Researcher: The target is the Thiaminase-2/PQQC domain-containing protein from Candidatus Melainabacteria bacterium: MSRKSGWMPTLIERITVGCKTSPFSGGIQDETVIPLGSEICLSLWPFIRELPRNISLVRDCLPDNMDAGKKLFNQLADEELTYQQMYVKQCHLAGITDEQLKTDLLNEASHHLCQVMRRWCESPNHKDGVLAVVTAELAATAYARQTLEIFEKYFADHASEYTKEEVEDGLEWLRHHSRPHTRHALWMRRMLDDIEVAPGDELPPPAQTVLNALYRLWKCPLESNEQFLEDAR

The starting design is an 82-residue minibinder: NDYDDLPKEDKQEVKEYAIENLEHAIEVAKKTKKTSDDKKLHRKIIKKLKKKLDEITNNDNPSYKDIEGAESLVFKTYIALA

Computed backbone of the complex, before any changes:
Amino acid sequence: MSRKSGWMPTLIERITVGCKTSPFSGGIQDETVIPLGSEICLSLWPFIRELPRNISLVRDCLPDNMDAGKKLFNQLADEELTYQQMYVKQCHLAGITDEQLKTDLLNEASHHLCQVMRRWCESPNHKDGVLAVVTAELAATAYARQTLEIFEKYFADHASEYTKEEVEDGLEWLRHHSRPHTRHALWMRRMLDDIEVAPGDELPPPAQTVLNALYRLWKCPLESNEQFLEDAR
Amino acid sequence: NDYDDLPKEDKQEVKEYAIENLEHAIEVAKKTKKTSDDKKLHRKIIKKLKKKLDEITNNDNPSYKDIEGAESLVFKTYIALA
């Protein structure tokens, strides 16, 4: 029996290894956890805010005979709206204000990620948007699994500075995205069944370009944080 | 969670996906062992992965915790080997 979506384990591998570009990879100092976490959370917010719109565009592009797929993507768009509420609480835990969350994109990497997602999700070929959304969902899981452990340690070590409720609510986005979402995995695998992968190690362009945009975004806060620490001396 | 309410056929597909990811992680660990400075670590990881693969493969009805454990091991494998 041949699995048409056999390249998905390769995608997960590439995403997880790519998490080494995360500012939380290797040797993070206690005093940098919040500044770095705040910068990442703020940089990712425009992408998180637009995700329900992007998913809805892909849903609307699905062929008429994919009614089950339309229903699943409709549910996913609704879920991503709910996840925005959790994400905002994470931002507040990291010291970001509601006014900062209203700020337009100032970061080139953040703007680029939003443009890449819009490009693929607006494509008349529905497979492009499906690939882009799948990649984003898998990346959120990998990022959350790596980041959650660091944040849990930090807030345990600093428990006197926060209420238990602030920490519980603020870590919910990470905790939720760190767990398996088996219904989503079924959706992704089924919707990708007929997508052919190019020979060799290449990922389909929508997957690869979204990954590259995420890697660039993750690296920019690391560079900015090093300058911030230098300036704060 | 959504897993416990899935029909048996859908749970079987989730199990197949977990197996695919474990098999891929084993192949990655074998390939990277060839050039690794720490071949003992790679052998230990491969042993853990093969044990989990056998446990999942021989379980006709894996629990959500079984699926979660498999995904966690695959993630940790890629982080450790990268």

Where does it sit?

Modeller: Its first and third helices lie against target helices around Thr16, Arg145 and Leu186, and the loop holding Pro180. The site mixes nonpolar patches with several arginines. All structures and outcomes here are predictions, with no experimental check.

Researcher: Could serine in place of the binder's Asp2, glutamine in place of Asp10 and phenylalanine in place of Tyr64 boost binding?

Modeller: No, predicted binding drops. Gln10 gives up the salt bridge to target Arg190, Phe64 cannot hydrogen-bond to target Pro180's backbone, and Ser2 only grazes Arg183. Binder Glu13 also loses its bridge to Arg189.

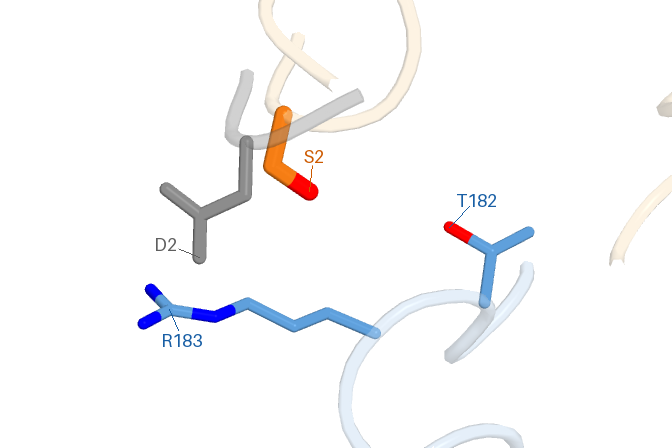
Serine replacing Asp2 near Thr182 and Arg183, with the old side chain gray, the new one orange and target residues blue. Dashes in these pictures mark polar contacts in a single prediction; a bond that most other predictions lack is treated as absent in the text.

Researcher: How would you classify phenylalanine in place of Tyr64 alone?

Modeller: As neutral for predicted affinity. The ring still rests on target Pro180, and binder Glu68 gains a salt bridge to Arg179, perhaps offsetting the lost hydrogen bond.

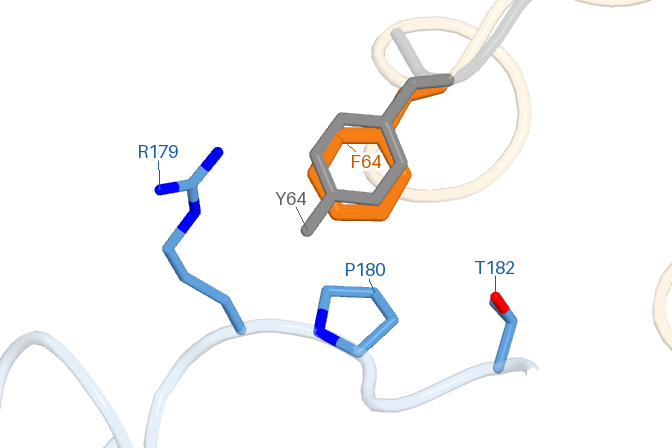
Phenylalanine replacing Tyr64 near target Arg179, Pro180 and Thr182.

Researcher: How does serine in place of Asp2 alone compare with the parent sequence?

Modeller: It matches it closely in predicted affinity. Serine touches target Arg183 and hydrogen-bonds to it. With both single mutations tolerated, suspicion for the first candidate falls on Gln10, though a combined effect is possible.

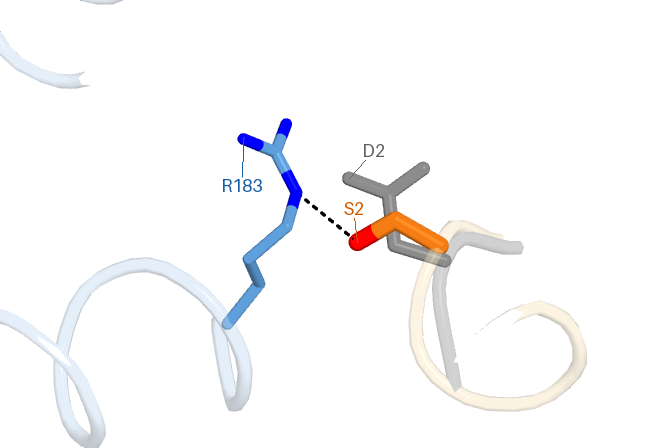
Serine replacing Asp2 beside target Arg183.

Researcher: Do glutamate in place of Asp2, lysine in place of His24 and valine in place of Glu71 weaken binding?

Modeller: No, predicted binding is about unchanged. Glu2 gains a salt bridge to target Arg183, while Val71 forfeits one to Arg145 and Lys24 loses the hydrogen bond to target Glu13. Gains and losses may cancel.

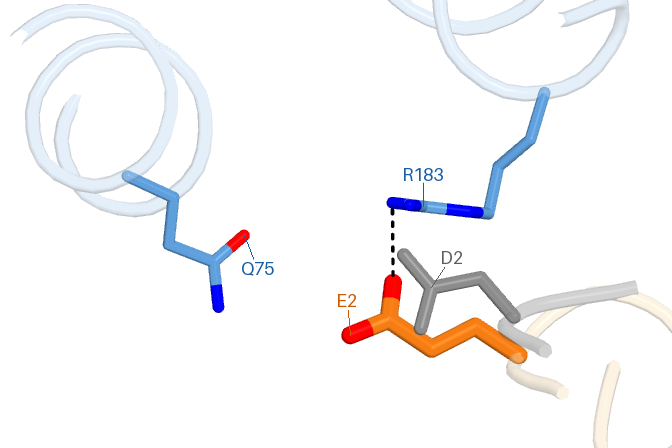
Glutamate replacing Asp2 near target Gln75 and Arg183, with the old binder overlaid on the new pose.

Researcher: Could serine in place of Thr77 boost binding?

Modeller: No, it is expected to stay level. Neither residue makes lasting contact with the target from this spot on the third helix.

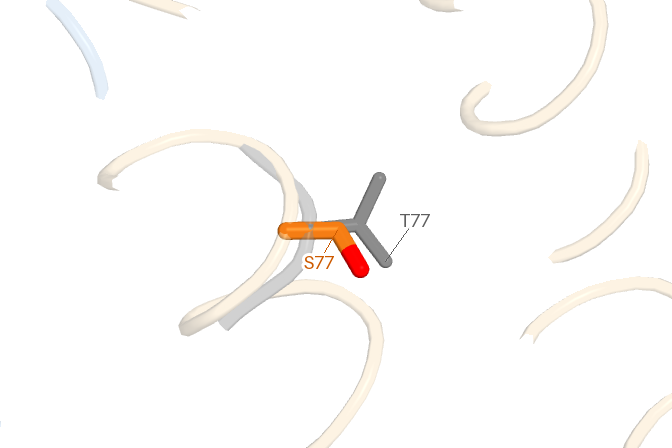
Serine replacing Thr77, with no target residue close enough to draw.

Researcher: How would you classify methionine in place of Phe75?

Modeller: As affinity-reducing, by prediction. The ring lies against target Thr16, Ala142, Arg145 and Gln146, whereas methionine reaches only Thr16 and Arg145. A flexible chain probably covers this patch less well than a flat ring.

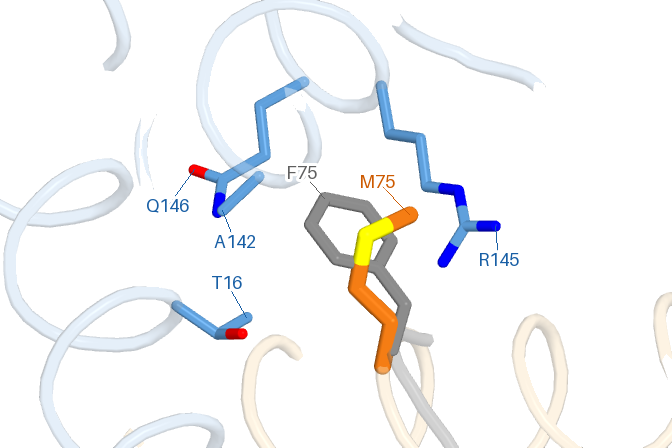
Methionine replacing Phe75 among target Thr16, Ala142, Arg145 and Gln146.

Researcher: How does methionine in place of Tyr17 compare with the parent sequence?

Modeller: It outperforms it in predicted affinity. On the first helix, tyrosine touches target Met8, Ile12 and Arg189. Methionine keeps Arg189 but trades the others for Ala185 and Leu186, where a bendable nonpolar chain may fit more snugly. This candidate becomes the parent sequence.

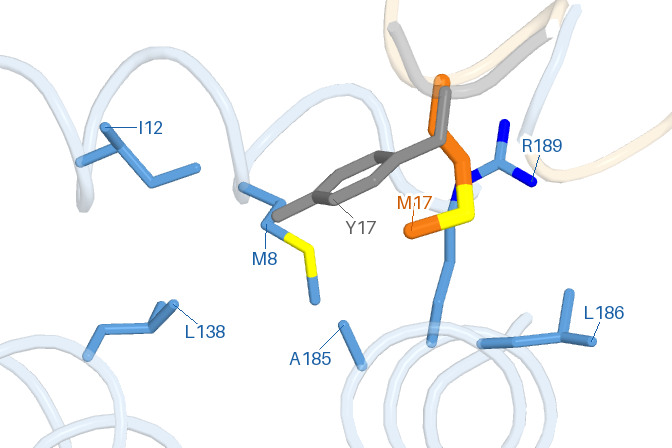
Methionine replacing Tyr17 among target Met8, Ile12, Leu138, Ala185, Leu186 and Arg189.

Researcher: Do threonine in place of Ala18, glutamate in place of Lys30 and methionine in place of Ile79 weaken binding?

Modeller: No, predicted binding is stronger, and all three carry forward. Positions 18 and 30 make no persistent target contact. Met79 keeps isoleucine's contact with target Thr16 and adds packing against Lys20 and Gln146, though the backbone hydrogen bond to Lys20 goes. Binder Tyr64 and Glu68 also engage Arg179. Methionine's reach may help, but no candidate isolates it.

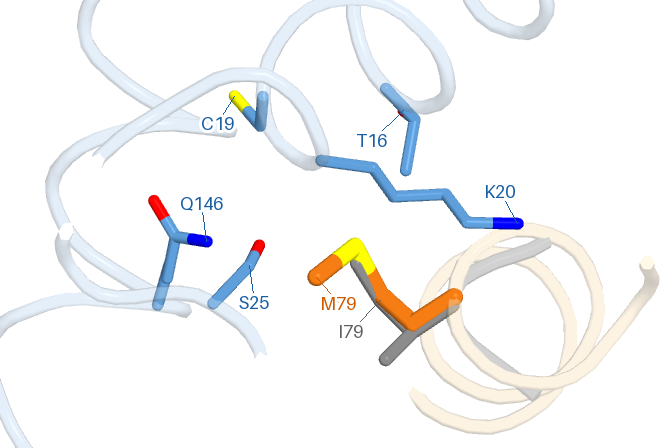
Methionine replacing Ile79 near target Thr16, Cys19, Lys20, Ser25 and Gln146.

Researcher: Could tryptophan in place of the binder's Glu13, leucine in place of Asn21 and valine in place of Glu68 boost binding?

Modeller: No, predicted binding falls sharply. Trp13 hydrogen-bonds to target Asp193 and Leu21 settles against Pro9 and Ile12, but the glutamates' salt bridges to Arg179, Arg189 and Arg190 disappear. The binder shifts, and its N-terminal loop leaves target Thr182. Extra nonpolar contact seems a poor substitute for those charge pairs.

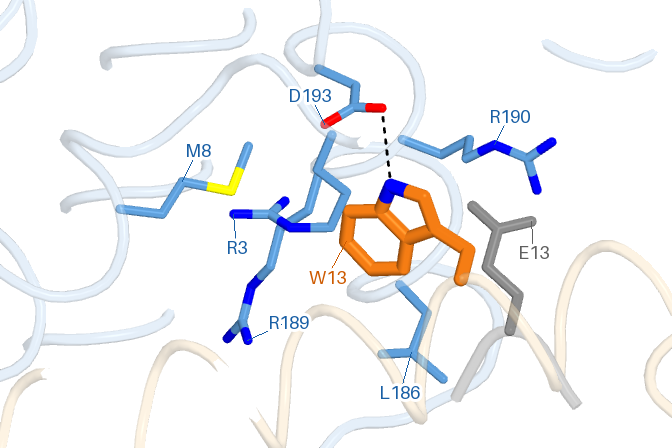
Tryptophan replacing binder Glu13 near target Arg3, Met8, Leu186, Arg189, Arg190 and Asp193.

Researcher: How would you classify glutamate in place of Phe75?

Modeller: As affinity-reducing in the prediction. It forms a salt bridge with target Arg145 but abandons Thr16, Ala142 and Gln146. As with methionine, lost coverage is the likely cost, and pairing charges does not repay it.

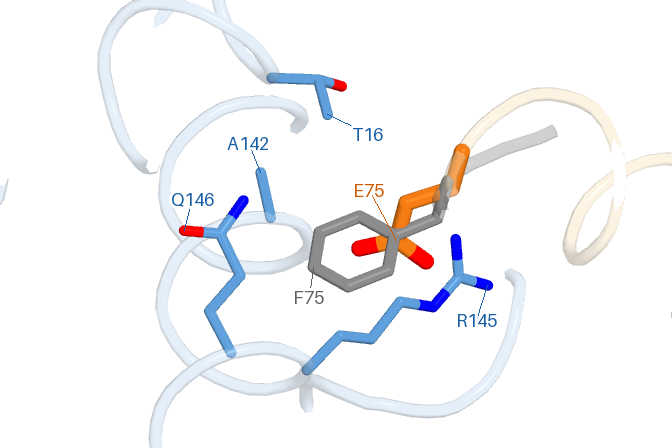
Glutamate replacing Phe75 among target Thr16, Ala142, Arg145 and Gln146.

Researcher: How does tryptophan in place of Tyr64 compare with the parent sequence?

Modeller: It falls far short in predicted affinity. Tryptophan touches target Pro180 and Thr182 but loses Arg179 and the backbone hydrogen bond. Binder Glu68 and Glu71 lose their salt bridges too. Since phenylalanine is tolerated in the starting design, bulk is a likelier cause than the missing hydroxyl.

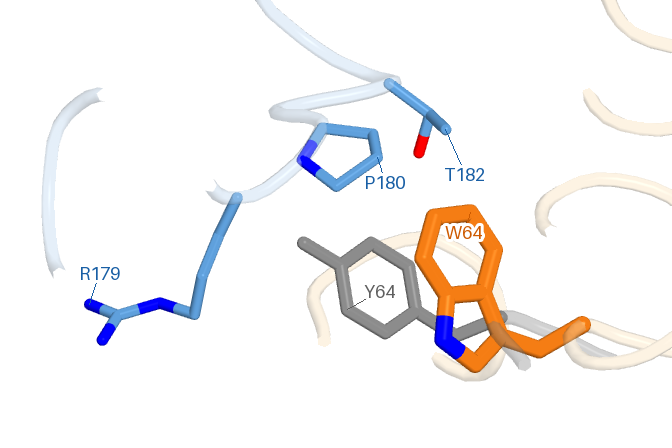
Tryptophan replacing Tyr64 near target Arg179, Pro180 and Thr182.

Researcher: Does tryptophan in place of Ile19 weaken binding?

Modeller: No, predicted binding holds about steady. Neither side chain engages the target consistently from this first-helix position, so the bulk probably has little to disturb.

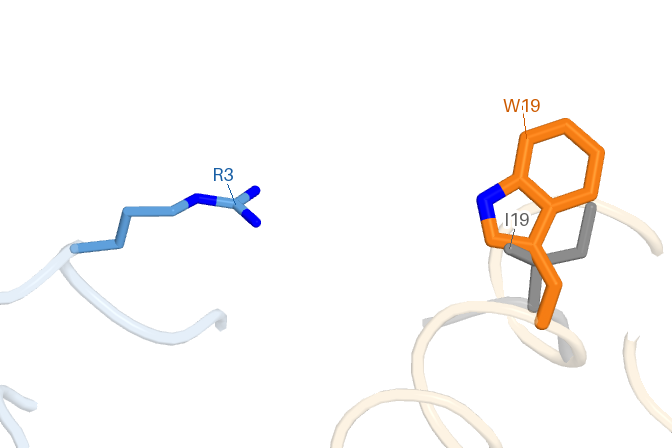
Tryptophan replacing Ile19 near target Arg3.

Researcher: Could alanine in place of Glu68 boost binding?

Modeller: No, it is expected to reduce it. Alanine still touches target Pro180 but cannot pair with Arg179, and binder Tyr64 loses that arginine too. The glutamate may hold Arg179 where the ring can meet it.

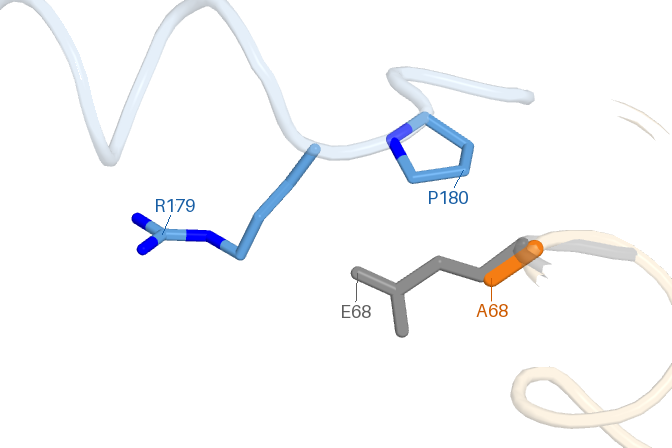
Alanine replacing Glu68 beside target Arg179 and Pro180.

Researcher: How would you classify phenylalanine in place of Tyr3, methionine in place of Phe75 and histidine in place of Leu81?

Modeller: As affinity-reducing, by prediction. Phe3 keeps target Thr182, but Met75 misses Thr16 and Gln146, and His81 lacks leucine's backbone hydrogen bond to Lys20. Met75 is a plausible contributor, given its result alone.

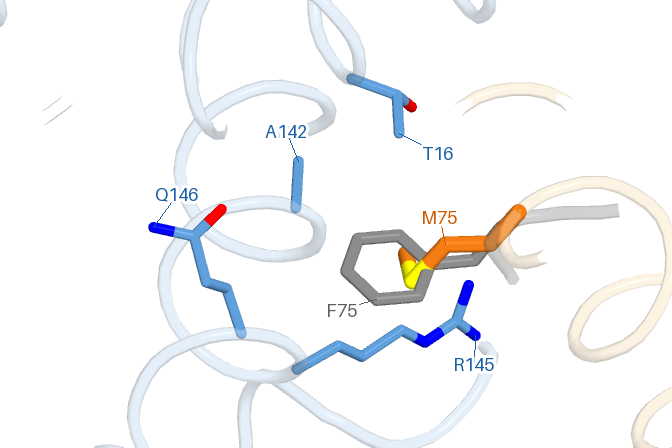
Methionine replacing Phe75 near target Thr16, Ala142, Arg145 and Gln146.

Researcher: How does a candidate with serine in place of Glu27, lysine in place of Asp54 and glutamate in place of Ala82 compare?

Modeller: Its predicted affinity is close to that of the parent sequence. Positions 27 and 54 have no stable target contact. At the binder's tip, Glu82 merely brushes target Lys20, as alanine does, and forms no salt bridge.

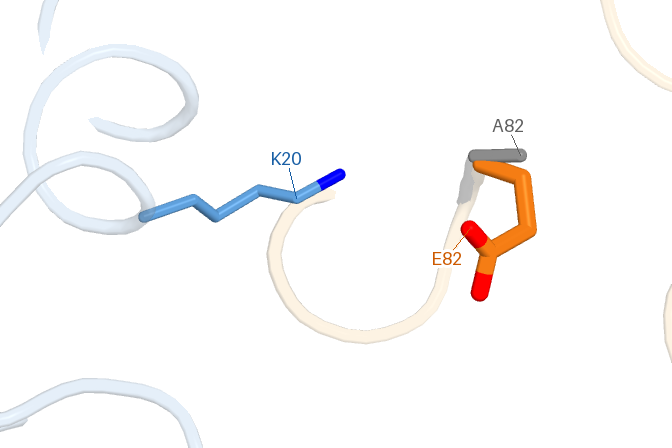
Glutamate replacing Ala82 near target Lys20.

Researcher: Does tryptophan in place of Tyr78 weaken binding?

Modeller: Yes, predicted binding is much weaker. Both rings lie against target Glu13 and Thr16, so their own contacts do not explain it. Elsewhere, binder Val28 loses target Glu13, and Tyr64 and Glu68 lose Arg179, hinting that the larger ring unsettles the fit.

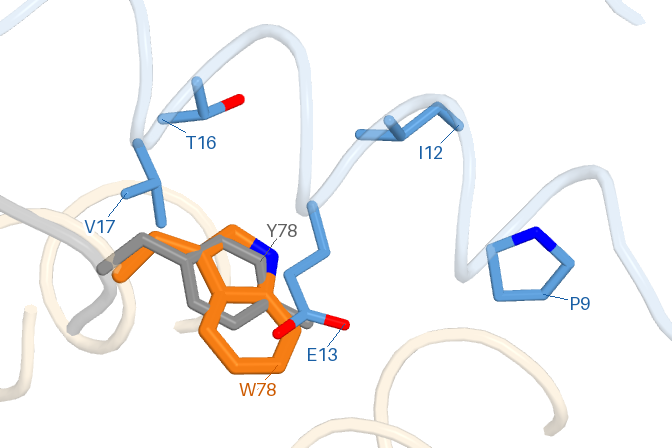
Tryptophan replacing Tyr78 near target Pro9, Ile12, Glu13, Thr16 and Val17.

Researcher: Which design is best overall?

Modeller: The one carrying Met17, Thr18, Glu30 and Met79. It is predicted to bind better than the start, with a confidently modelled interface: NDYDDLPKEDKQEVKEMTIENLEHAIEVAEKTKKTSDDKKLHRKIIKKLKKKLDEITNNDNPSYKDIEGAESLVFKTYMALA

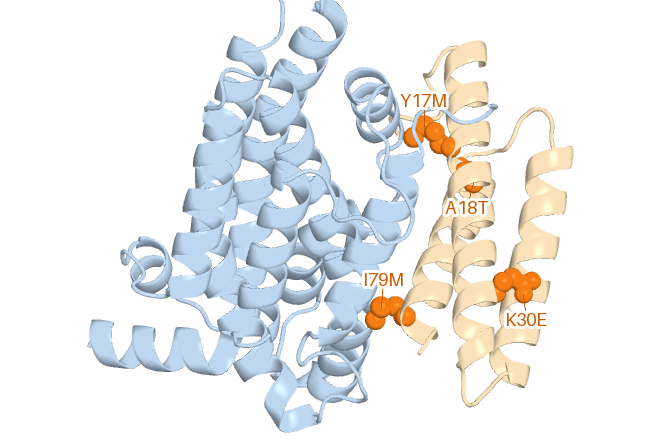
The final complex, with the target pale blue, the binder pale orange and side chains that differ from the start as orange spheres.

Researcher: What does this target want from a binder?

Modeller: The predictions favor nonpolar side chains of the right shape, flanked by acids that meet the target's arginines. On the binder's first helix, that means methionine at 17 against target Ala185 and Leu186, with Asp10 and Glu13 facing Arg190 and Arg189, though those acids change only in combinations. On the third helix, it means phenylalanine at 75 over target Ala142, tyrosine at 78 against Thr16, tyrosine or phenylalanine at 64 on Pro180, and glutamate at 68 for Arg179. Methionine at 79 may add useful reach.

The predictions disfavor tryptophan at 64 or 78, giving up the ring at 75, and removing the acids at 10, 13 or 68. Position 2 accepts serine, and the mutations at 19, 27, 54, 77 and 82 make little difference.